Mutating a minibinder against a nucleotide modification associated domain-containing protein

Target sequence: MILEKLENNNIQYTNIFSIMKNPKFLDDSFEMICNKLLQIFIKKHKDYGKENILEIGELGIAFRINEKVSRLKNLITSNKKPVNENIEDSWYDIAVYAIIAMLYKKGYFQKLDLSPKNKK

Starting binder sequence: SREQLEYLLRALKGNLKMNQSELAKLQEELAENDDEEESEEIIDEIASKQHNIKEVRKGIRAVEAKLA

Predicted complex (target, then binder):
């Protein structure tokens, strides 16, 4: 039960989902981010499906991550007023791609679908 | 090997398509946006996608040259 209208863009939170809004312990904060990664994954999977990842494979995922790292470095070192959401979005994208790569390597990404409660 | 180069080429071409699709979406968002600060962020993302496309195209050309 967690967040909130994880909407399409810059993201945050409501009172029925506030349990992880202000985590008390480090492992709770880690879990909070993991839950957000799951929601981002679900939404992107609904929006884009599997076919882009199946086409590019593990090597292509590595290229996507490398592009995100380069953008992240540029955002962090920019003298402009970077929006923290843009930096955070890059970190979330990297993490989600890394998890997709792990699912792909295990064969789960290819074989499994979203659970019925998360499908449209 | 030739098979490895062909796999690399497919991955690069797929990445090109993804960057091009993302660029097109960002250009639509920019055209519809009337917040000056948000527009600057979108412009920055557009530049990032254009850079990615340029780098991926270099990679594609290099692999195609090796396959020739």
């Amino acid at each position: 039960m967690i967040l909130e209208k994880l909407e399409n863009n810059n993201i945050q939170y409501t009172n029925i989902f506030s349990i992880m809004k202000n985590p008390k312990f480090l492992d709770d904060s880690f879990e909070m981010i993991c839950n957000k990664l799951l929601q981002i994954f679900i939404k992107k999977h609904k929006d884009y499906g599997k076919e882009n990842i199946l086409e590019i494979g593990e090597l292509g995922i590595a290229f996507r991550i490398n592009e995100k790292v380069s953008r992240l470095k540029n955002l962090i070192t920019s003298n402009k007023k970077p929006v923290n959401e843009n930096i955070e979005d890059s970190w979330y994208d990297i993490a989600v791609y890394a998890i997709i790569a792990m699912l792909y390597k295990k064969g789960y990404f290819q074989k499994l679908d979203l659970s019925p409660k998360n499908k449209k | 090997s030739r098979e490895q180069l062909e796999y690399l080429l497919r991955a690069l071409k797929g990445n090109l398509k993804m960057n091009q699709s993302e660029l097109a979406k960002l250009q639509e968002e920019l055209a519809e946006n009337d917040d000056e600060e948000e527009s600057e962020e979108i412009i920055d993302e557009i530049a990032s996608k254009q850079h990615n496309i340029k780098e991926v195209r270099k990679g594609i050309r290099a692999v195609e040259a090796k396959l020739a």

Every structure here is computed, and every verdict on binding comes from a predicted score for the interface, with nothing measured.

Round 1. The binder changes from E to Q at position 22 and from S to Y at position 48, and the pair is inferior to the starting design by the score. Originally, E22 in helix 1 forms a salt bridge with target R64, and S48 in helix 2 rests against target R71. The variant cannot be placed reliably. Lost charge or added bulk could be responsible, and the starting design remains the incumbent.

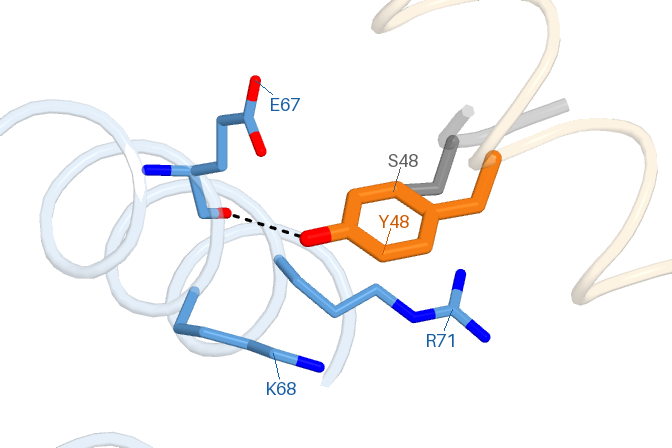
S to Y at position 48 near target E67, K68 and R71, with the old side chain gray, the new one orange and target residues blue. Throughout, dashed lines are the polar contacts of just the one model drawn; some don't hold up in repeat predictions, and the text doesn't count them.

Round 2. Mutating A to N at position 11 and N to E at position 19, both in helix 1, is predicted to be harmful. In the incumbent, A11 lies against target L59 and F63, while N19 hydrogen bonds to target E67. The variant's pose is uncertain. A polar group on a hydrophobic patch and an acid beside an acid are both plausible liabilities.

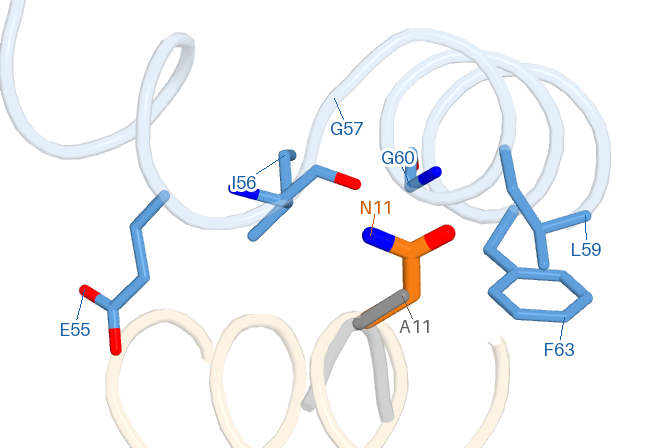
A to N at position 11, overlaid on the earlier design's pose, near target I56, L59 and F63.

Round 3. N to Q at position 15 leaves the score about level. Binder N15, in helix 1, sits against target R64. The longer amide yields no dependable pose, so its contacts are unknown, and the incumbent stays.

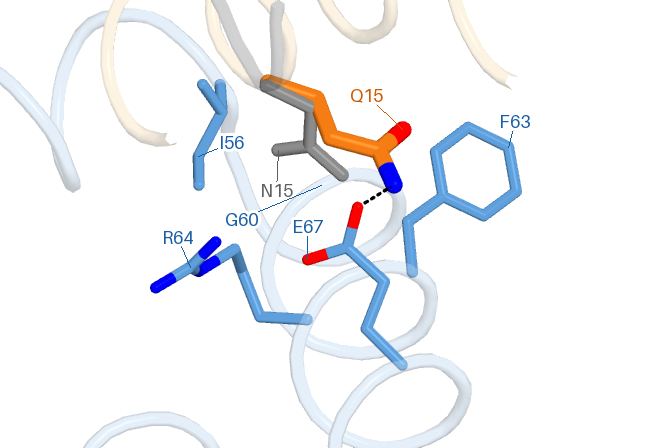
N to Q at position 15, with target I56, G60, F63, R64 and E67.

Round 4. N to V at position 15 is superior by the score. Where the asparagine touches only target R64, valine packs against target I56, G60 and R64, and binder M18 also gains contact with I56. Glycine leaves room on the target helix, and a compact nonpolar side chain probably fills it better than either amide. This variant becomes the incumbent.

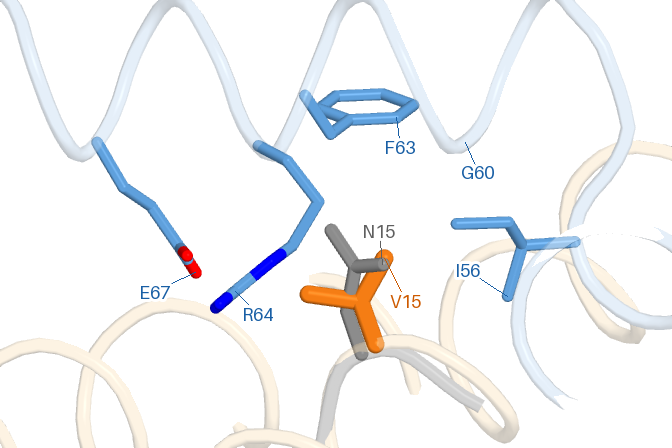
N to V at position 15, with target I56, G60, F63, R64 and E67.

Round 5. Next comes N to D at position 19, which is predicted to be harmful. Binder N19 hydrogen bonds to target E67. Aspartate gains a salt bridge with target R64 but cannot donate that hydrogen bond, and its charge sits close to E67. These costs apparently outweigh the new bridge, and N19 is kept.

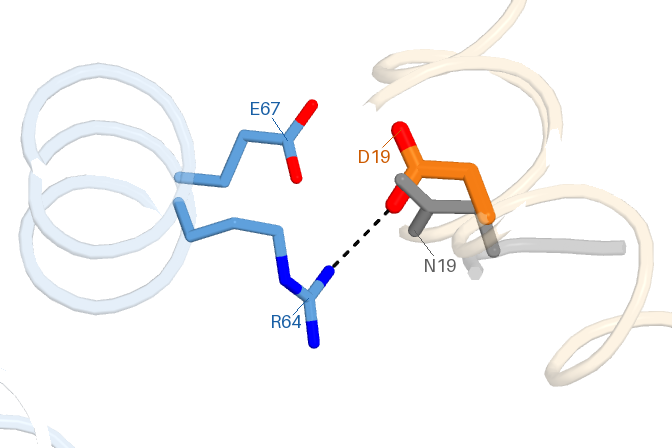
N to D at position 19, beside target R64 and E67.

Round 6. D to N at position 44 together with S to D at position 48 is predicted to be harmless, though no gain. In helix 2, binder D44 bridges to target R71 and K80, whereas N44 only grazes R71. D48 keeps the serine's contact with R71 and adds a salt bridge to it. Moving the negative charge one turn along the helix may be an even trade. Neither mutation is kept.

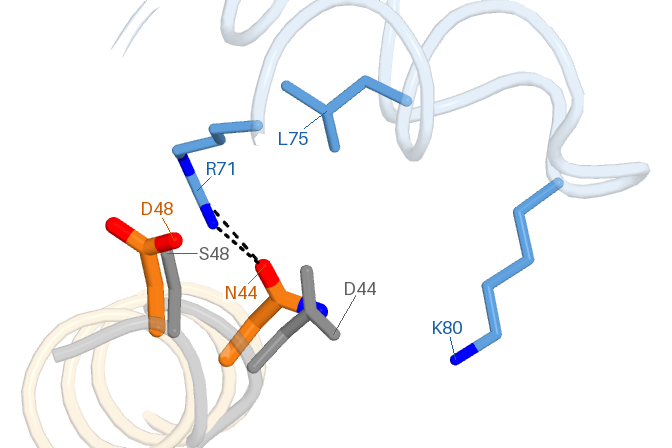
D to N at position 44 and S to D at position 48, with target R71, L75 and K80.

Round 7. With L to A at position 26 and S to D at position 48, the score hardly moves. Position 26, in helix 1, has no consistent contact with the target in either form. D48 lies against target R71 as serine does, this time without a salt bridge, and binder N19 picks up a hydrogen bond to target R64. The incumbent stands.

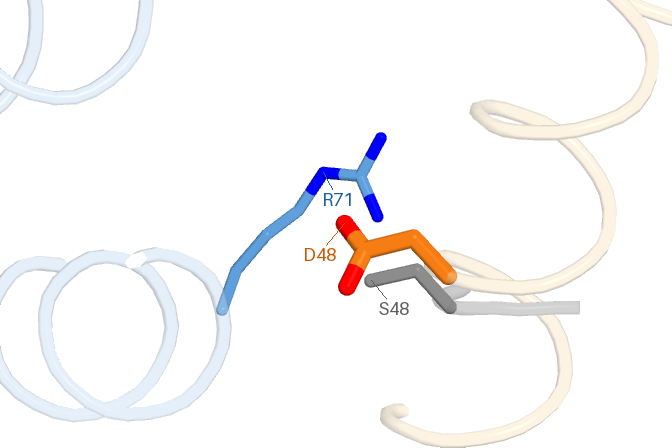
S to D at position 48, beside target R71.

Round 8. S to R at position 48 is far inferior by the score. The small serine rests on target R71, and with arginine in its place the complex cannot be modelled with confidence. A long, positively charged side chain facing another arginine probably brings both crowding and repulsion.

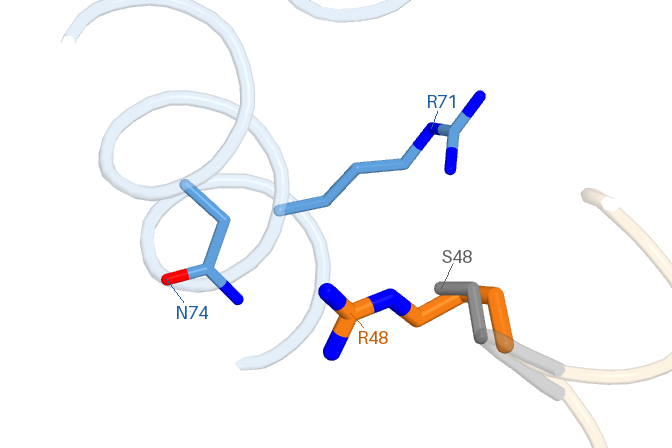
S to R at position 48, near target R71 and N74.

Round 9. V to R at position 56 is predicted to be very helpful. Binder V56, in helix 2, makes no lasting contact with the target. Arginine reaches across, packing against target F63 and forming a salt bridge with target E67. Its long stem and charged tip seem well matched to an aromatic ring next to an acid. The new incumbent carries V15 and R56.

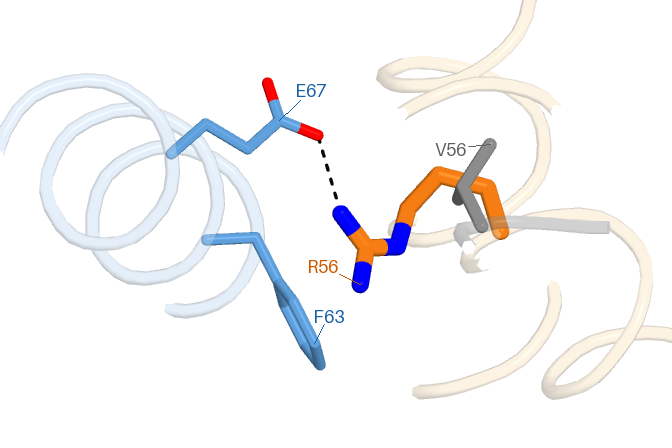
V to R at position 56, with target F63 and E67.

Round 10. The pairing of D to E at position 44 with R to Q at position 56 is far inferior by the score. Binder D44 bridges to target R71, while E44 bridges to target K80 instead. Q56 hydrogen bonds to target E67 but lacks the arginine's salt bridge and its contact with target F63. Binder N19 gains a hydrogen bond to target R64. Round 9 makes the loss of R56 a likely cause, though E44 may contribute.

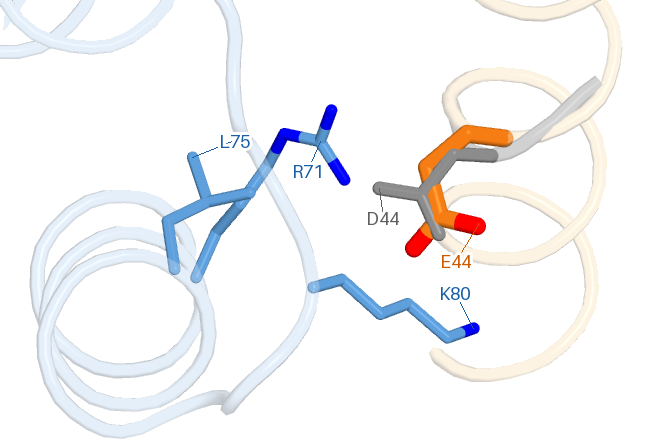
D to E at position 44, with target R71, L75 and K80.

Round 11. M to Q at position 18 is predicted to be harmful. Binder M18, in helix 1, packs against target N52 and R64. Glutamine touches target N52 and I56 and hydrogen bonds to the N52 backbone and to R64, while binder D44 loses its bridge to target R71. The new bonds may not repay the cost of taking an amide out of water, so M18 stays.

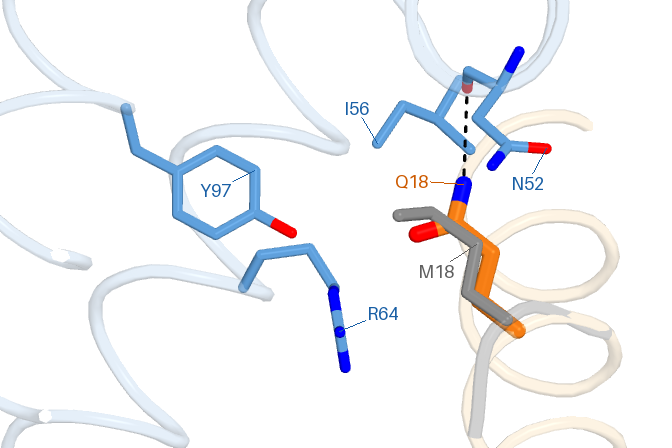
M to Q at position 18, among target N52, I56, R64 and Y97.

Round 12. Changing V to I at position 15 and R to Y at position 56 gives a design far inferior by the score. Binder I15 keeps the valine's contacts with target I56, G60 and F63 but not R64. Binder Y56 lies against target E67 and hydrogen bonds to it, giving up the salt bridge and the F63 contact. Binder A11 also leaves target L59. The missing charge is a plausible cause, but the extra bulk at position 15 cannot be excluded.

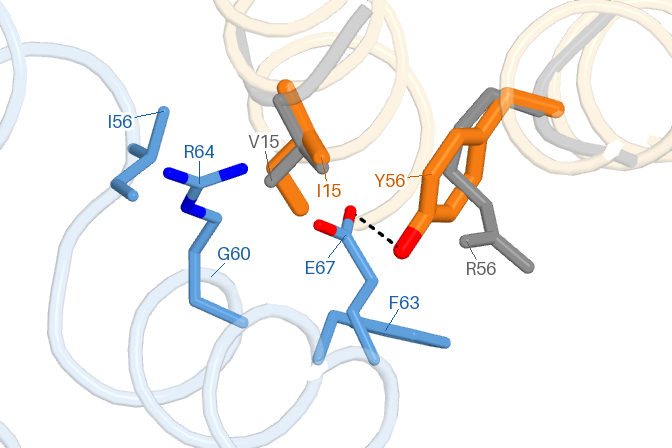
V to I at position 15 and R to Y at position 56, with target I56, G60, F63, R64 and E67.

Round 13. N to D at position 19, now in the presence of R56, is predicted to be harmful. As in round 5, the hydrogen bond to target E67 gives way to a salt bridge with target R64 and a like charge near E67. Binder E41 also loses touch with target V83. Having R56 nearby does not appear to make the acid acceptable.

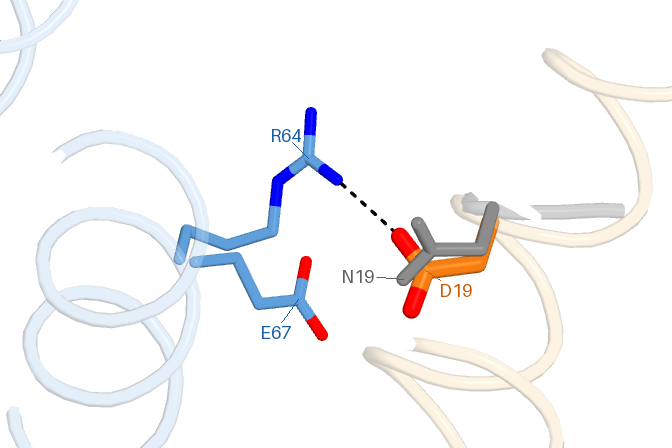
N to D at position 19, with target R64 and E67.

Round 14. For A to K at position 11, the prediction is very harmful. Binder A11 sits against target L59. Lysine touches target I56 and L59 and hydrogen bonds to the backbone of target E55, but the binder shifts. Its Y7 and R10 lose hydrogen bonds to the backbones of target L59 and E55, respectively, and its L8 comes off L59. This suggests that the position has little spare room.

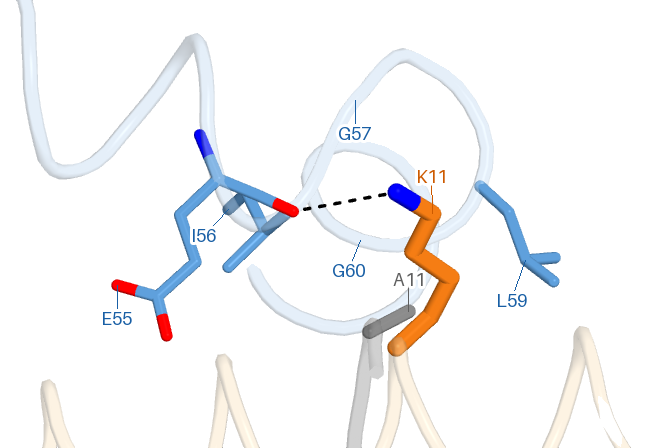
A to K at position 11, with target E55, I56, G57, L59 and G60.

Round 15. By the score, N to M at position 19 is far inferior. Methionine touches target E67 but cannot replace the asparagine's hydrogen bond. Binder R56 loses its bridge to E67 as well, and binder Y7 its bond to the target L59 backbone. Taken with the acidic variants, this suggests that position 19 needs a neutral hydrogen bond donor.

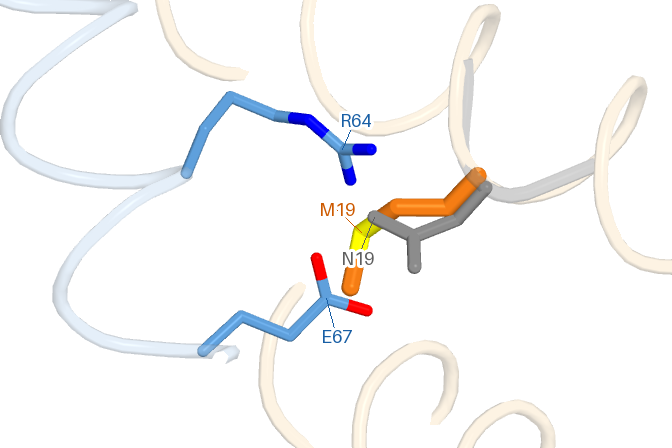
N to M at position 19, beside target R64 and E67.

Round 16. Y to L at position 7 combined with S to D at position 48 is predicted to be helpful. Binder Y7, in helix 1, packs against target L59 and hydrogen bonds to the backbone of target E58 and L59, whereas L7 has no persistent target contact. D48 rests on target R71 just as serine does. The contacts do not explain the gain, and neither mutation is tested alone. Both join V15 and R56 in the incumbent.

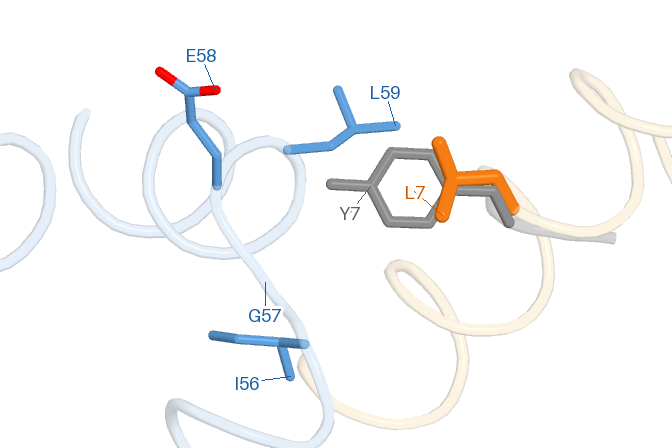
Y to L at position 7, near target I56, G57, E58 and L59.

Round 17. K to R at position 17 is predicted to be harmless, with no real change in the score. Either side chain forms a salt bridge from helix 1 to target E55, so the charge probably matters more than its shape. K17 stays.

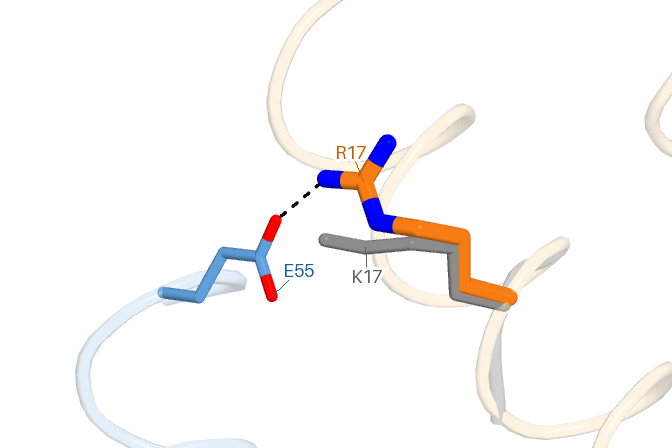
K to R at position 17, beside target E55.

Round 18. R to E at position 10 makes the design inferior by the score. Binder R10, in helix 1, hydrogen bonds to the backbone of target E55, and glutamate finds no stable partner. It cannot donate to a backbone carbonyl, and the acidic side chain of E55 may also repel it.

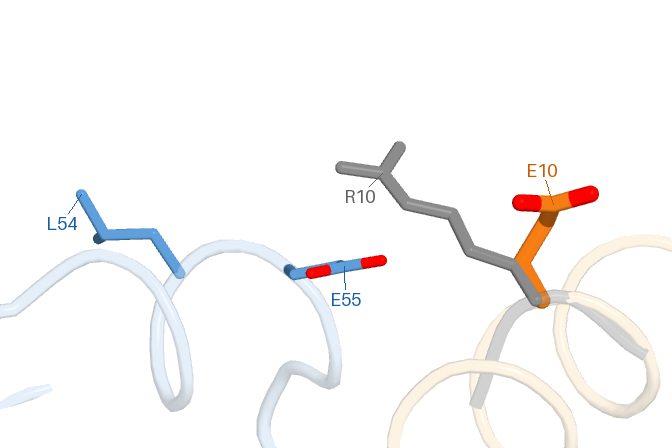
R to E at position 10, near target L54 and E55.

Round 19. D to N at position 48 with R to E at position 56 is predicted to be very harmful. Binder N48 keeps the contact with target R71, but E56 replaces the salt bridge to target E67 with a like charge close by. New links from binder N19 to target R64 and from binder E45 to target R71 do not compensate. The charge reversal is the likelier cause, although it is not isolated.

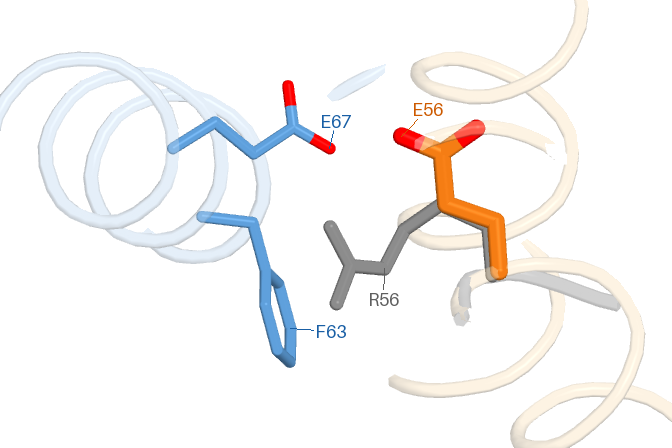
R to E at position 56, with target F63 and E67.

The best design is the incumbent from round 16, carrying L7, V15, D48 and R56. It is far superior to the start by the score, and its predicted interface is confident.

Final binder sequence: SREQLELLLRALKGVLKMNQSELAKLQEELAENDDEEESEEIIDEIADKQHNIKERRKGIRAVEAKLA

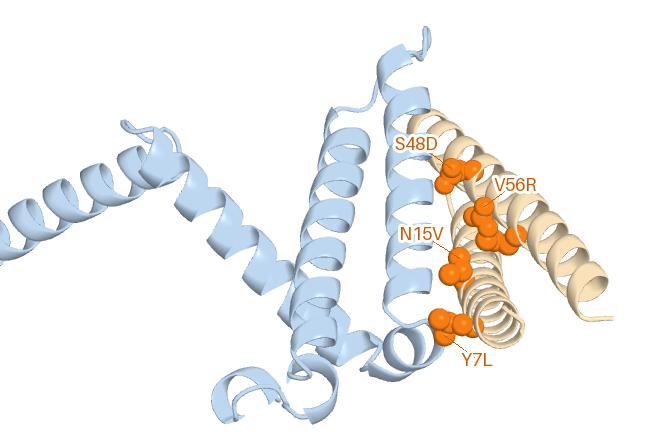
The final complex, with the target pale blue, the binder pale orange and side chains that differ from the start as orange spheres.

The predictions favor a binder whose first helix lays nonpolar side chains across target I56, L59, G60, F63 and R64. Binder L8 and L12 cover the L59 and F63 patch, with a small alanine at position 11, a compact valine at 15 and methionine at 18. Lysine at 11 and glutamine at 18 are disfavored even though both add hydrogen bonds.

Around that core, the predictions favor complementary polar groups. Target E67 is best served by arginine at binder position 56, the largest single gain, and by a neutral asparagine at 19. Target E55 suits R10 at its backbone and either lysine or arginine at 17. Binder E22 pairs with target R64, and a small serine or aspartate fits at 48 against target R71. The things to avoid are acids at binder positions 10, 19 and 56, methionine at 19, arginine at 48, and trading the salt bridge of R56 for a neutral hydrogen bond.